# Exploring an antibody interface with ribosome-binding factor A

The target is bacterial ribosome-binding factor A: MASIRCERVSTLLQKEIGEILLKGLRDPRIGFVTVTGVEVTKDMRSAKVFVSILGDALVKKETMEALHHARPYIQNQLGTRIRLRFMPILHFYLDESGERGARIESLIQKLHLETK

The starting antibody Fv, numbered sequentially along each chain, is: VH: QVQLVQSGAEVKKPGASVKVSCKASGYYFIRYGISWVRQAPGQGIEWMGWIIDGIRMTNYAQKVQGRVTMTTDRSTSTAYMDLRSLRSDDTAVYYCARDELKYTNGNLDWYPMDVWGQGTTVTVSS VL: DVVMTQSPLSLPVTLGQPASISCRSSQSVVDSDGNTNLNWFQQRPGQSPRRLIYKVSNRDSGVPDRFSGSGSGTDFTLKISRVEAEDVGFYYCMQNNQIPWTFGGGTKVEIK

Structure prediction before any mutation:
Amino acid sequence: MASIRCERVSTLLQKEIGEILLKGLRDPRIGFVTVTGVEVTKDMRSAKVFVSILGDALVKKETMEALHHARPYIQNQLGTRIRLRFMPILHFYLDESGERGARIESLIQKLHLETK
Amino acid sequence: QVQLVQSGAEVKKPGASVKVSCKASGYYFIRYGISWVRQAPGQGIEWMGWIIDGIRMTNYAQKVQGRVTMTTDRSTSTAYMDLRSLRSDDTAVYYCARDELKYTNGNLDWYPMDVWGQGTTVTVSS
Amino acid sequence: DVVMTQSPLSLPVTLGQPASISCRSSQSVVDSDGNTNLNWFQQRPGQSPRRLIYKVSNRDSGVPDRFSGSGSGTDFTLKISRVEAEDVGFYYCMQNNQIPWTFGGGTKVEIK
């Protein structure tokens, strides 16, 4: 029962945060970012937002710094899009698990690249 | 103010190589691509390829594949195009142009060539 | 390769009169996300090309509203509602839907 509500909120947050990032932010360091998961705490006071970033270590570091800086704006945009009684505080985490090959393959397909 | 400044004109003999530079300023170099195109005298525009610094990727037009290398230097925000085994039909003005690439949630949106360099004339003659 | 065919190749126009340039692609330039990847460039005499329009109809900042783009599928048009002296030069359509990116052969606009 409680886990179903947490899962519903996590799924909603992942969708809405993804759409906010898709529309772009003013900070040019925020690019090549995919939201891979959201975990809301039992008390719904905070949410872990996992992101995958395409790029080298420097690019990943700078993008994470930009996401932390943009958190208040992202939370404000989220508040205009969903009606929750209590909006959880977002915390961004880099997700480096297993998806690099699939993300690069998808980018190649979209760009119609010849990989060698 | 976004700006691309290219290296000066070159005169080369057939069989030589040329390396054209393109120094970017006024934007976050890592998140944009650079396309290279050329325009032979009195002719249209031919795309040669692009390079994206932030993902370390290149793509070359098949016509110049094997003769071209595109690189970037992140510390100086400079892109380079190296064309080898020059022929007289490589005589052209070479341009760099900035490409905007937006990628979020697996979706890619491409806004090509919004800012151009001033051009670099390369003349190949014996 | 996607072949981009422009017409006319030469367009002499009286000042203050409209001009229309056609561009046809040999295949669709619509991507899987529904974007139509067709752009228009202007090259004034002695200058670098300048992007006028992206995604068929979107004017770049600083481009006068007398320029407009339209079209769908494989058929596209650039219109200049009232030609001014500064509009002299070459105009190119370009597709960025597939590698290699390809330009049309160009249309020379000149004043009669």
């Amino acid at each position: 029962m409680a886990s179903i509500r947490c899962e519903r909120v996590s799924t909603l947050l992942q969708k809405e945060i993804g759409e906010i990032l898709l529309k772009g932010l003013r900070d040019p360091r925020i690019g090549f970012v995919t939201v891979t998961g959201v975990e809301v705490t039992k008390d719904m006071r905070s949410a872990k937002v996992f992101v995958s970033i395409l790029g080298d270590a420097l690019v990943k570091k700078e993008t994470m710094e930009a996401l932390h800086h943009a958190r208040p704006y992202i939370q404000n945009q989220l508040g205009t899009r969903i009606r929750l009684r209590f909006m959880p505080i977002l915390h961004f985490y880099l997700d480096e698990s297993g998806e690099r090959g699939a993300r690069i393959e998808s980018l190649i397909q979209k760009l119609h690249l010849e990989t060698k | 103010q976004v700006q691309l400044v290219q290296s000066g004109a070159e005169v080369k003999k057939p069989g030589a190589s040329v390396k054209v530079s393109c120094k970017a300023s006024g934007y976050y170099f890592i998140r944009y691509g650079i396309s290279w195109v050329r325009q032979a005298p009195g002719q249209g525009i031919e795309w040669m390829g692009w390079i994206i610094d932030g993902i370390r990727m290149t793509n070359y037009a098949q016509k110049v594949q094997g003769r071209v290398t595109m690189t970037t230097d992140r510390s100086t925000s400079t892109a380079y195009m190296d064309l080898r085994s020059l022929r007289s039909d490589d005589t052209a003005v070479y341009y760099c142009a900035r490409d905007e690439l937006k990628y979020t949630n697996g979706n890619l949106d491409w806004y090509p060539m919004d800012v151009w360099g001033q051009g670099t004339t390369v003349t190949v003659s014996s | 390769d996607v072949v981009m065919t422009q017409s006319p190749l030469s367009l002499p126009v009286t000042l203050g009169q409209p001009a229309s340039i056609s561009c046809r692609s040999s295949q669709s330039v619509v991507d899987s996300d529904g974007n139509t990847n067709l752009n228009w460039f202007q090259q004034r005499p002695g200058q670098s090309p300048r992007r006028l329009i992206y995604k068929v109809s979107n004017r770049d900042s600083g481009v006068p509203d007398r320029f407009s783009g339209s079209g769908s599928g494989t058929d596209f048009t650039l219109k200049i509602s009232r030609v001014e002296a500064e509009d002299v030069g070459f105009y190119y359509c370009m597709q960025n839907n597939q590698i290699p990116w390809t330009f049309g052969g160009g249309t020379k606009v000149e004043i009669k």

All structures and binding effects described here come from prediction, so they are presumably sensible estimates, but none has been measured.

## Heavy-chain D109Q

What happens when D109Q removes a negative charge from heavy-chain CDR-H3? The replacement is predicted to be harmless but no help, and the starting design remains the baseline. Neither aspartate nor glutamine makes a lasting contact with the target here, so there is presumably little to gain or lose.

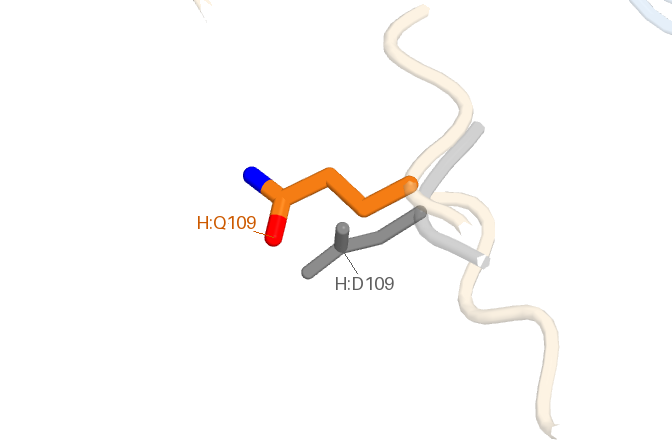
Heavy-chain D109Q, with the old side chain gray and the new one orange; target residues, blue in these close-ups, are too distant to appear. In every panel, a dashed line is a polar contact in that particular model; the text follows the consensus of the predictions, so the two can differ.

## Heavy-chain R31V + W110R

What if heavy-chain R31V in CDR-H1 is paired with W110R in CDR-H3? The variant ranks better and becomes the baseline.

Heavy-chain Arg31 hydrogen-bonds to the backbone of target Arg29 and lies against Gly31 and Phe32, whereas the compact valine rests on target Pro28 and Arg29. Heavy-chain position 110 trades tryptophan's contact with target Leu111 for a salt bridge to Glu114.

The antibody also shifts. Heavy-chain Ile30 reaches target Leu58, heavy-chain Tyr32 takes over from Tyr28 against target Pro28, and heavy-chain Lys102 hydrogen-bonds to the backbone of target Leu22. The benefit could come from either replacement or from the repositioning they bring together.

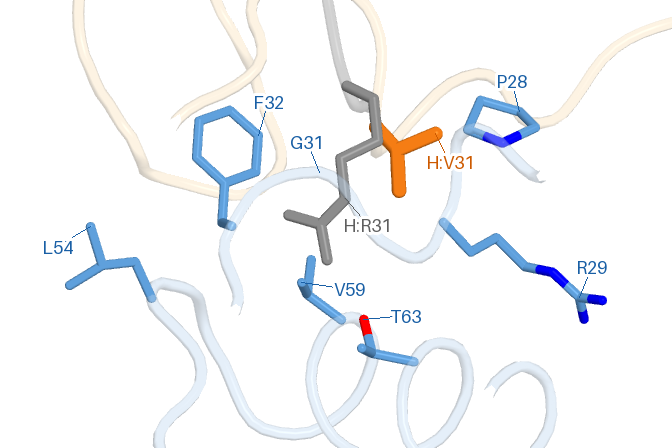
Heavy-chain R31V with target residues including Pro28, Arg29, Gly31 and Phe32.

## Light-chain D33N + Q98N

How does the design respond to light-chain D33N in CDR-L1 together with Q98N in CDR-L3? The calculation strongly disfavors the pair, and neither is kept.

In the baseline, light-chain Asp33 forms a salt bridge with target Lys110, while light-chain Gln98 only grazes target Glu114 and Thr115. Neutral asparagine cannot reproduce the charge pairing, which may matter. However, the variant cannot be placed reliably on the target, and the two effects cannot be separated.

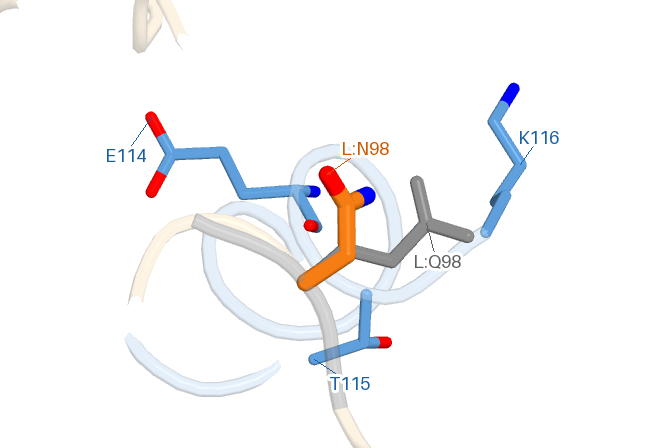
Light-chain Q98N, laid onto the earlier design's pose, beside target Glu114, Thr115 and Lys116.

## Heavy-chain I55L

Does moving a side-chain branch matter, as heavy-chain I55L does in CDR-H2? This variant ranks worse, so isoleucine stays. Heavy-chain Ile55 sits against target Phe32 and Leu54, a hydrophobic patch that should suit either isomer. With leucine the binding arrangement is uncertain, and no dependable contacts explain the decline.

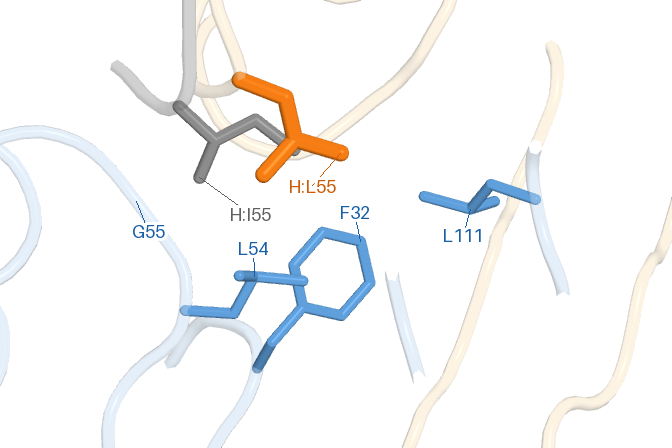
Heavy-chain I55L with target Phe32, Leu54, Gly55 and Leu111.

## Heavy-chain G54F + light-chain D33Q

What comes of combining heavy-chain G54F in CDR-H2 with light-chain D33Q in CDR-L1? The combination is predicted to be harmful and is dropped.

Heavy-chain Gly54 makes a backbone-to-backbone hydrogen bond with target Asp56, a close approach that a bulky ring might hinder. Glutamine at light-chain position 33 removes the charge that pairs with target Lys110. Both variants lacking this aspartate fare poorly, but each carries another replacement and lacks a trustworthy placement, so the cause stays open.

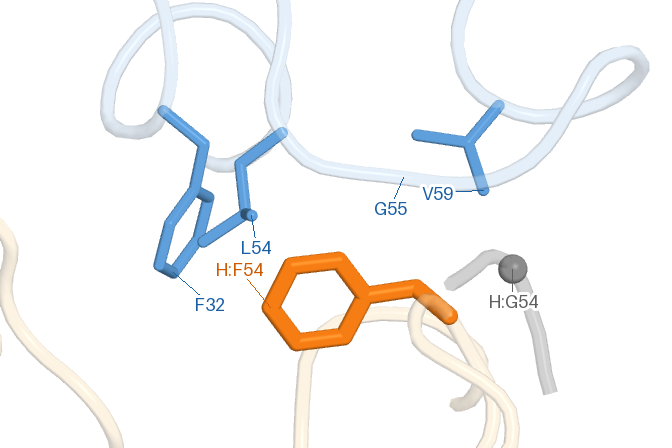
Heavy-chain G54F with target Phe32, Leu54, Gly55 and Val59.

## Heavy-chain Y103W

What does the larger ring of heavy-chain Y103W do in CDR-H3? The modelled interface deteriorates sharply, and the baseline keeps tyrosine.

Heavy-chain Tyr103 has two jobs: its backbone hydrogen-bonds to the backbones of target Gly31 and Val33, and its side chain lies among target Phe32, Leu107 and Lys110. Tryptophan may be too large to fit without disturbing those bonds, although the variant's structure is too uncertain to confirm this.

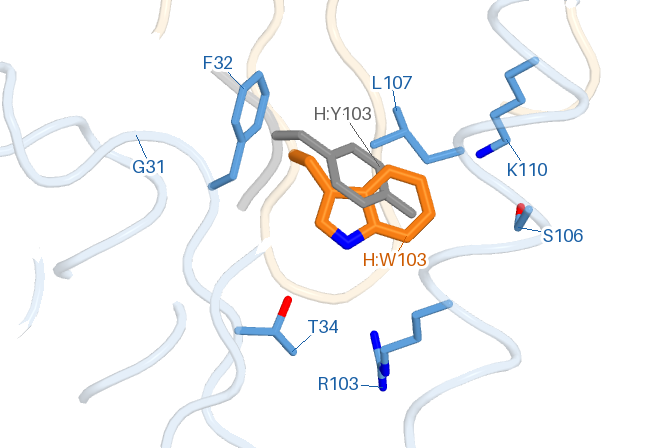
Heavy-chain Y103W with target residues including Gly31, Phe32, Leu107 and Lys110.

## Heavy-chain T104I

And if heavy-chain T104I makes the next CDR-H3 residue nonpolar? The modelled interface improves greatly, and this variant is the new baseline.

Heavy-chain Thr104 touches only target Leu22. Isoleucine keeps that contact and extends to target Gly18, Leu21, Ile30, Gly31 and Val33, a largely hydrophobic pocket between a helix and the loop leading into a strand. It preserves threonine's branching while exchanging the hydroxyl for more hydrocarbon, which probably fills the pocket better. Elsewhere, heavy-chain Leu101 meets target Leu107, and light-chain Asn35 gains a hydrogen bond to target Lys23.

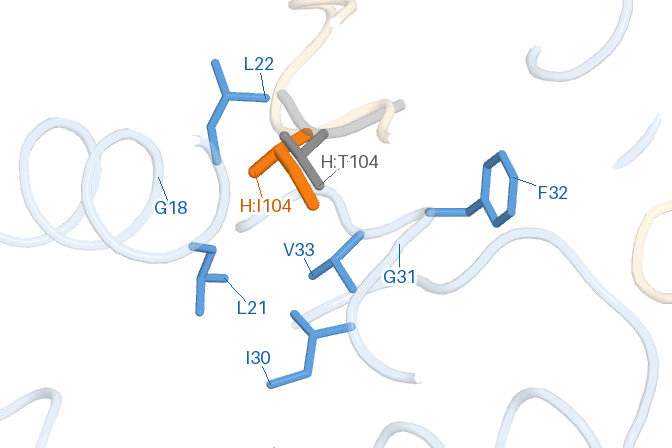
Heavy-chain T104I with target residues including Gly18, Leu21, Leu22, Ile30 and Val33.

## Heavy-chain K102L + N105Q

How do heavy-chain K102L + N105Q, on either side of that isoleucine, affect the design? The ranking is essentially unchanged, so the baseline stands.

Heavy-chain Lys102 hydrogen-bonds to the backbones of target Leu21, Leu22 and Leu25. Leucine has no side-chain donor and merely brushes target Gly31. Heavy-chain Gln105 keeps asparagine's hydrogen bonds to the backbones of target Val33 and Val35, and also reaches Gly18 and Thr34.

Meanwhile, heavy-chain Leu108 gains target Leu107, but heavy-chain Ile104 loses target Gly18 and Val33. Heavy-chain Asp109, which by now pairs with target Lys23 in the baseline, loses that salt bridge. Gains and losses may cancel.

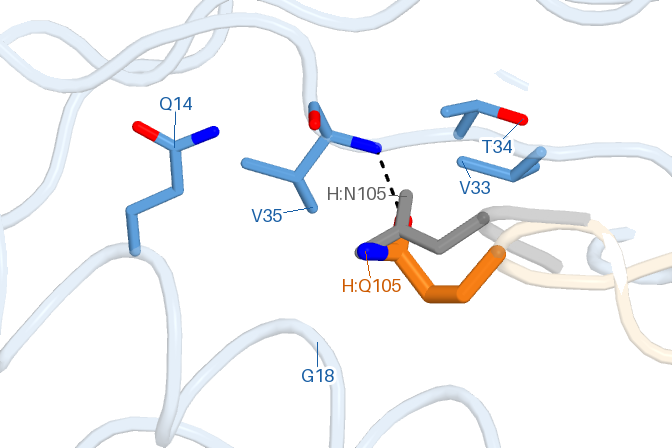
Heavy-chain N105Q with target Gln14, Gly18, Val33, Thr34 and Val35.

## Heavy-chain Y103F + light-chain N35K

What follows when heavy-chain Y103F removes a hydroxyl and light-chain N35K adds a charge to CDR-L1? The pair is disfavored by the calculation and is not carried forward.

Heavy-chain Phe103 retains tyrosine's backbone bonds and its contacts with target Phe32, Leu54 and Leu107, adding Ser106. Light-chain Lys35 loses asparagine's hydrogen bond to target Lys23 and finds no steady partner. Heavy-chain Leu101 also slips from target Leu107. Repulsion between the two lysines is a plausible cause, but a cost from the missing hydroxyl cannot be excluded.

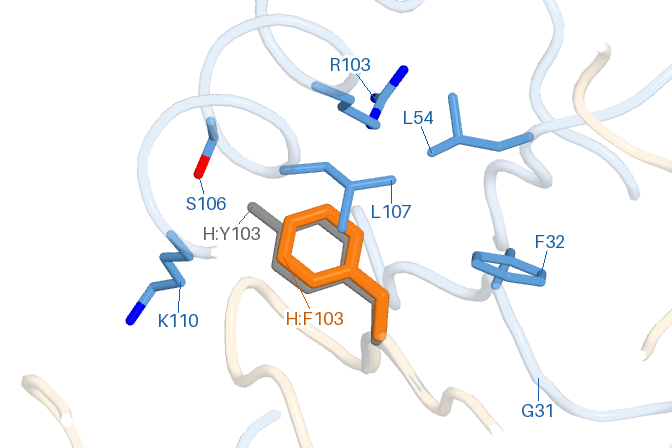
Heavy-chain Y103F with target residues including Phe32, Leu54, Ser106 and Leu107.

## Heavy-chain I55L with Ile104 present

How does heavy-chain I55L behave now that the baseline includes T104I? This time it ranks about level, and it is not adopted.

Leucine keeps isoleucine's contacts with target Phe32 and Leu54 and adds target Ile104. Heavy-chain Arg56 gains a salt bridge to target Asp56, while heavy-chain Tyr103 loses its contact with target Phe32. A better-anchored CDR-H3 may make the design more tolerant. Either way, a replacement's predicted effect depends on its background.

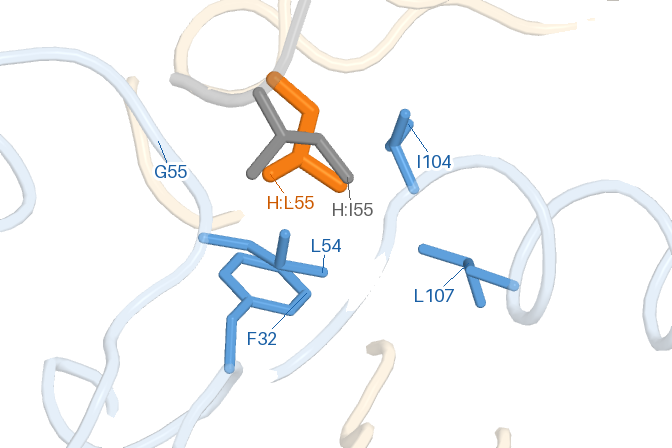
Heavy-chain I55L with target Phe32, Leu54, Gly55, Ile104 and Leu107.

## Heavy-chain E100W

What happens when heavy-chain E100W exchanges an acid for a large aromatic residue in CDR-H3? The replacement is predicted to be helpful and joins the baseline.

Heavy-chain Glu100 has no consistent target partner, whereas tryptophan lies against target Arg26 and Pro28. A broad ring suits both a proline ring and an arginine side chain, so it probably adds useful buried surface. Heavy-chain Tyr103 and Leu108 also pick up target Ala102 and Leu107, respectively, while heavy-chain Tyr28 leaves target Glu62.

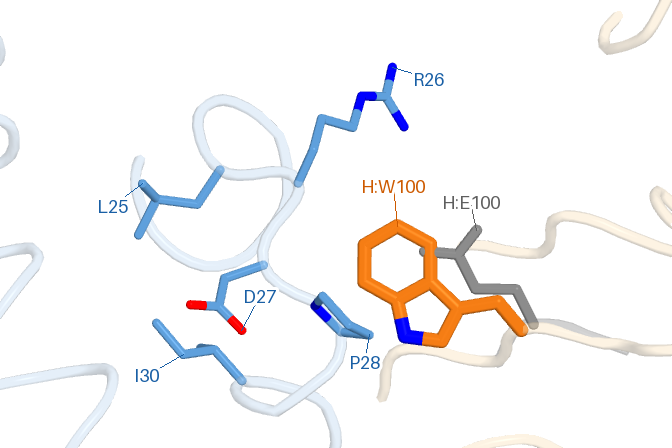
Heavy-chain E100W beside the target loop containing Leu25, Arg26, Asp27, Pro28 and Ile30.

## Heavy-chain L101R

What is the effect of a positive charge next door, through heavy-chain L101R? The variant ranks worse and is set aside.

Heavy-chain Leu101 bridges target Phe32 and Leu107. Arginine keeps Phe32 but exchanges Leu107 for Leu111, without forming a salt bridge. Heavy-chain Ile55 and Met57 lose target Ile104, and Met57 also loses target Leu107. Heavy-chain Trp100 and Tyr103 gain hydrogen bonds, but these apparently cannot compensate for putting a charge on a hydrophobic surface.

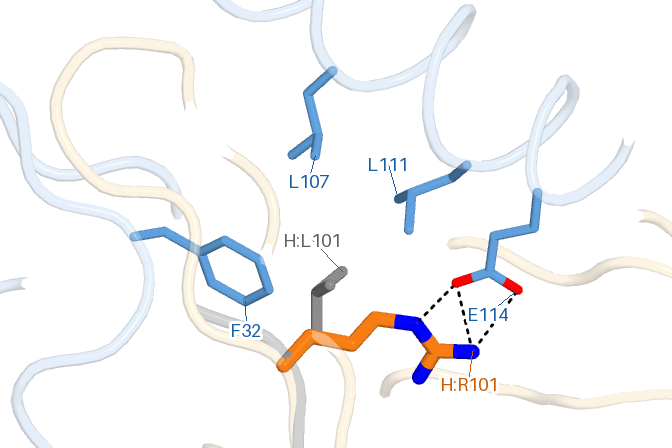
Heavy-chain L101R with target Phe32, Leu107, Leu111 and Glu114.

## Heavy-chain Y28L

What changes when heavy-chain Y28L replaces a CDR-H1 ring with an aliphatic side chain? The calculation has no clear preference, and tyrosine stays. Both residues rest against target Arg29, and leucine also reaches Glu62. Heavy-chain Asn107 gains target Leu22 as heavy-chain Leu108 loses target Leu107. This contact seems not to require an aromatic ring.

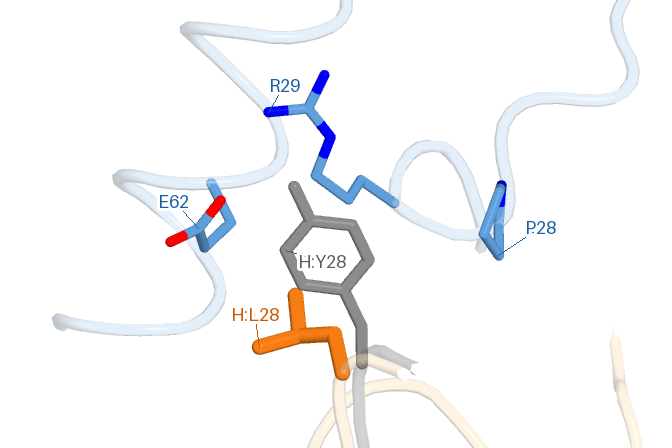
Heavy-chain Y28L with target Pro28, Arg29 and Glu62.

## Heavy-chain N107D

Does a negative charge from heavy-chain N107D make a difference in CDR-H3? Its predicted effect is neutral, leaving the baseline as it is. Asparagine only skims target Leu22 and Lys110. Aspartate settles against Leu22 but forms no salt bridge with the lysine, so its charge appears to go unused.

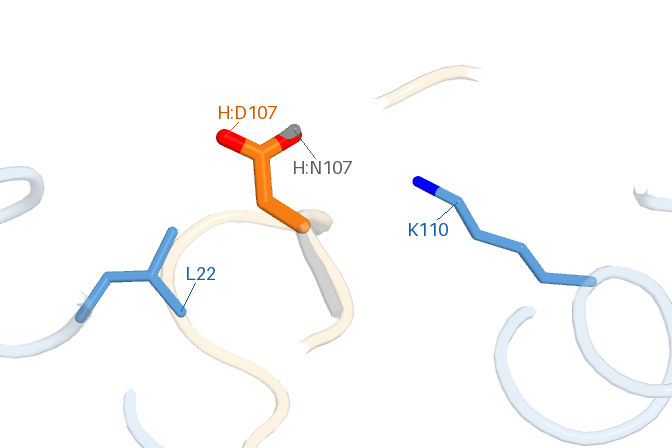
Heavy-chain N107D with target Leu22 and Lys110.

## Heavy-chain L101H

How does a polar ring fare in CDR-H3, with heavy-chain L101H? The modelled interface deteriorates, so leucine is retained.

Histidine touches target Phe32 but loses Leu107. Other hydrophobic contacts go too: heavy-chain Ile52 with target Phe32, heavy-chain Met57 with target Leu111, and heavy-chain Ile104 with target Ile30. As with arginine, heavy-chain Trp100 gains a hydrogen bond to the backbone of target Pro28, yet the surrounding packing loosens. Both results suggest that this position favors a nonpolar side chain.

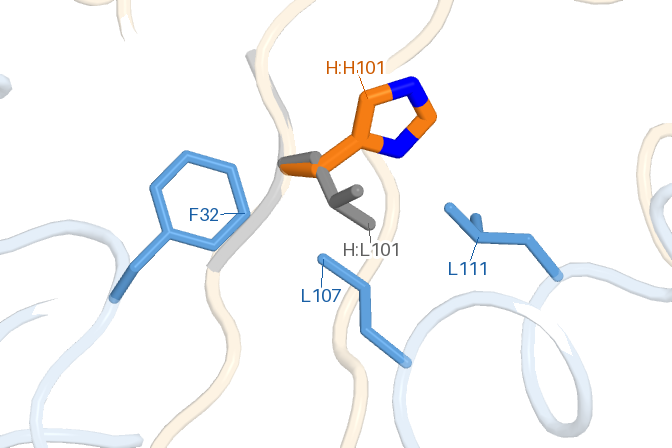
Heavy-chain L101H with target Phe32, Leu107 and Leu111.

## The resulting design

The best design carries heavy-chain R31V + E100W + T104I + W110R and an unchanged light chain. It ranks far better than the start, with a confidently predicted interface.

Its sequence is: VH: QVQLVQSGAEVKKPGASVKVSCKASGYYFIVYGISWVRQAPGQGIEWMGWIIDGIRMTNYAQKVQGRVTMTTDRSTSTAYMDLRSLRSDDTAVYYCARDWLKYINGNLDRYPMDVWGQGTTVTVSS VL: DVVMTQSPLSLPVTLGQPASISCRSSQSVVDSDGNTNLNWFQQRPGQSPRRLIYKVSNRDSGVPDRFSGSGSGTDFTLKISRVEAEDVGFYYCMQNNQIPWTFGGGTKVEIK

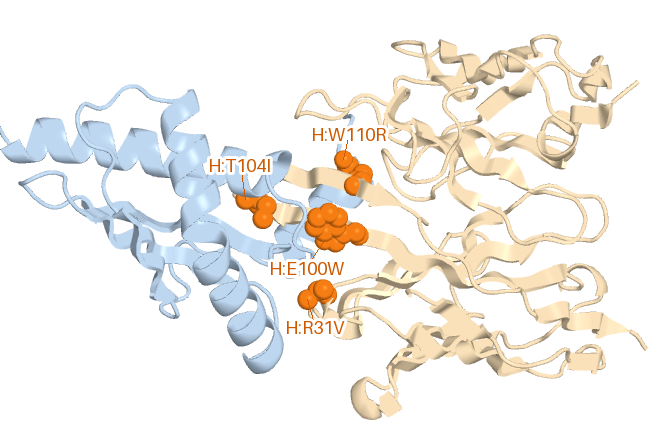
The whole final complex, with the target pale blue, the antibody pale orange and the side chains that differ from the start as orange spheres.

## What this target wants from a binder

The predictions favor a well-fitted hydrophobic core centered on CDR-H3. The clearest gain comes from isoleucine at heavy-chain position 104, in the pocket lined by target Leu21, Leu22, Ile30 and Val33. Heavy-chain Leu101 and Tyr103 cover target Phe32 and Leu107, while heavy-chain Ile52, Ile55, Met57 and Leu108 extend the nonpolar contact from target Phe32 to the helix bearing Ile104, Leu107 and Leu111. A large aromatic residue is favored at heavy-chain position 100, against target Arg26 and Pro28.

Polar contacts frame this core in the model. Heavy-chain Tyr103 and Asn105 bond to the target backbone at Gly31, Val33 and Val35, and light-chain Asn35 hydrogen-bonds to target Lys23. Heavy-chain Arg74, Asp109 and Arg110 pair with target Asp56, Lys23 and Glu114, respectively. Heavy-chain Arg110 and Val31 are supported only as a pair, and heavy-chain positions 28 and 107 tolerate the replacements tried.

The calculations argue against arginine or histidine at heavy-chain position 101 and tryptophan at 103, and leucine offers no advantage at 55. More tentatively, because the evidence comes from paired replacements, they favor keeping heavy-chain Gly54 and light-chain Asp33 and Gln98, and avoiding a lysine at light-chain position 35, next to target Lys23.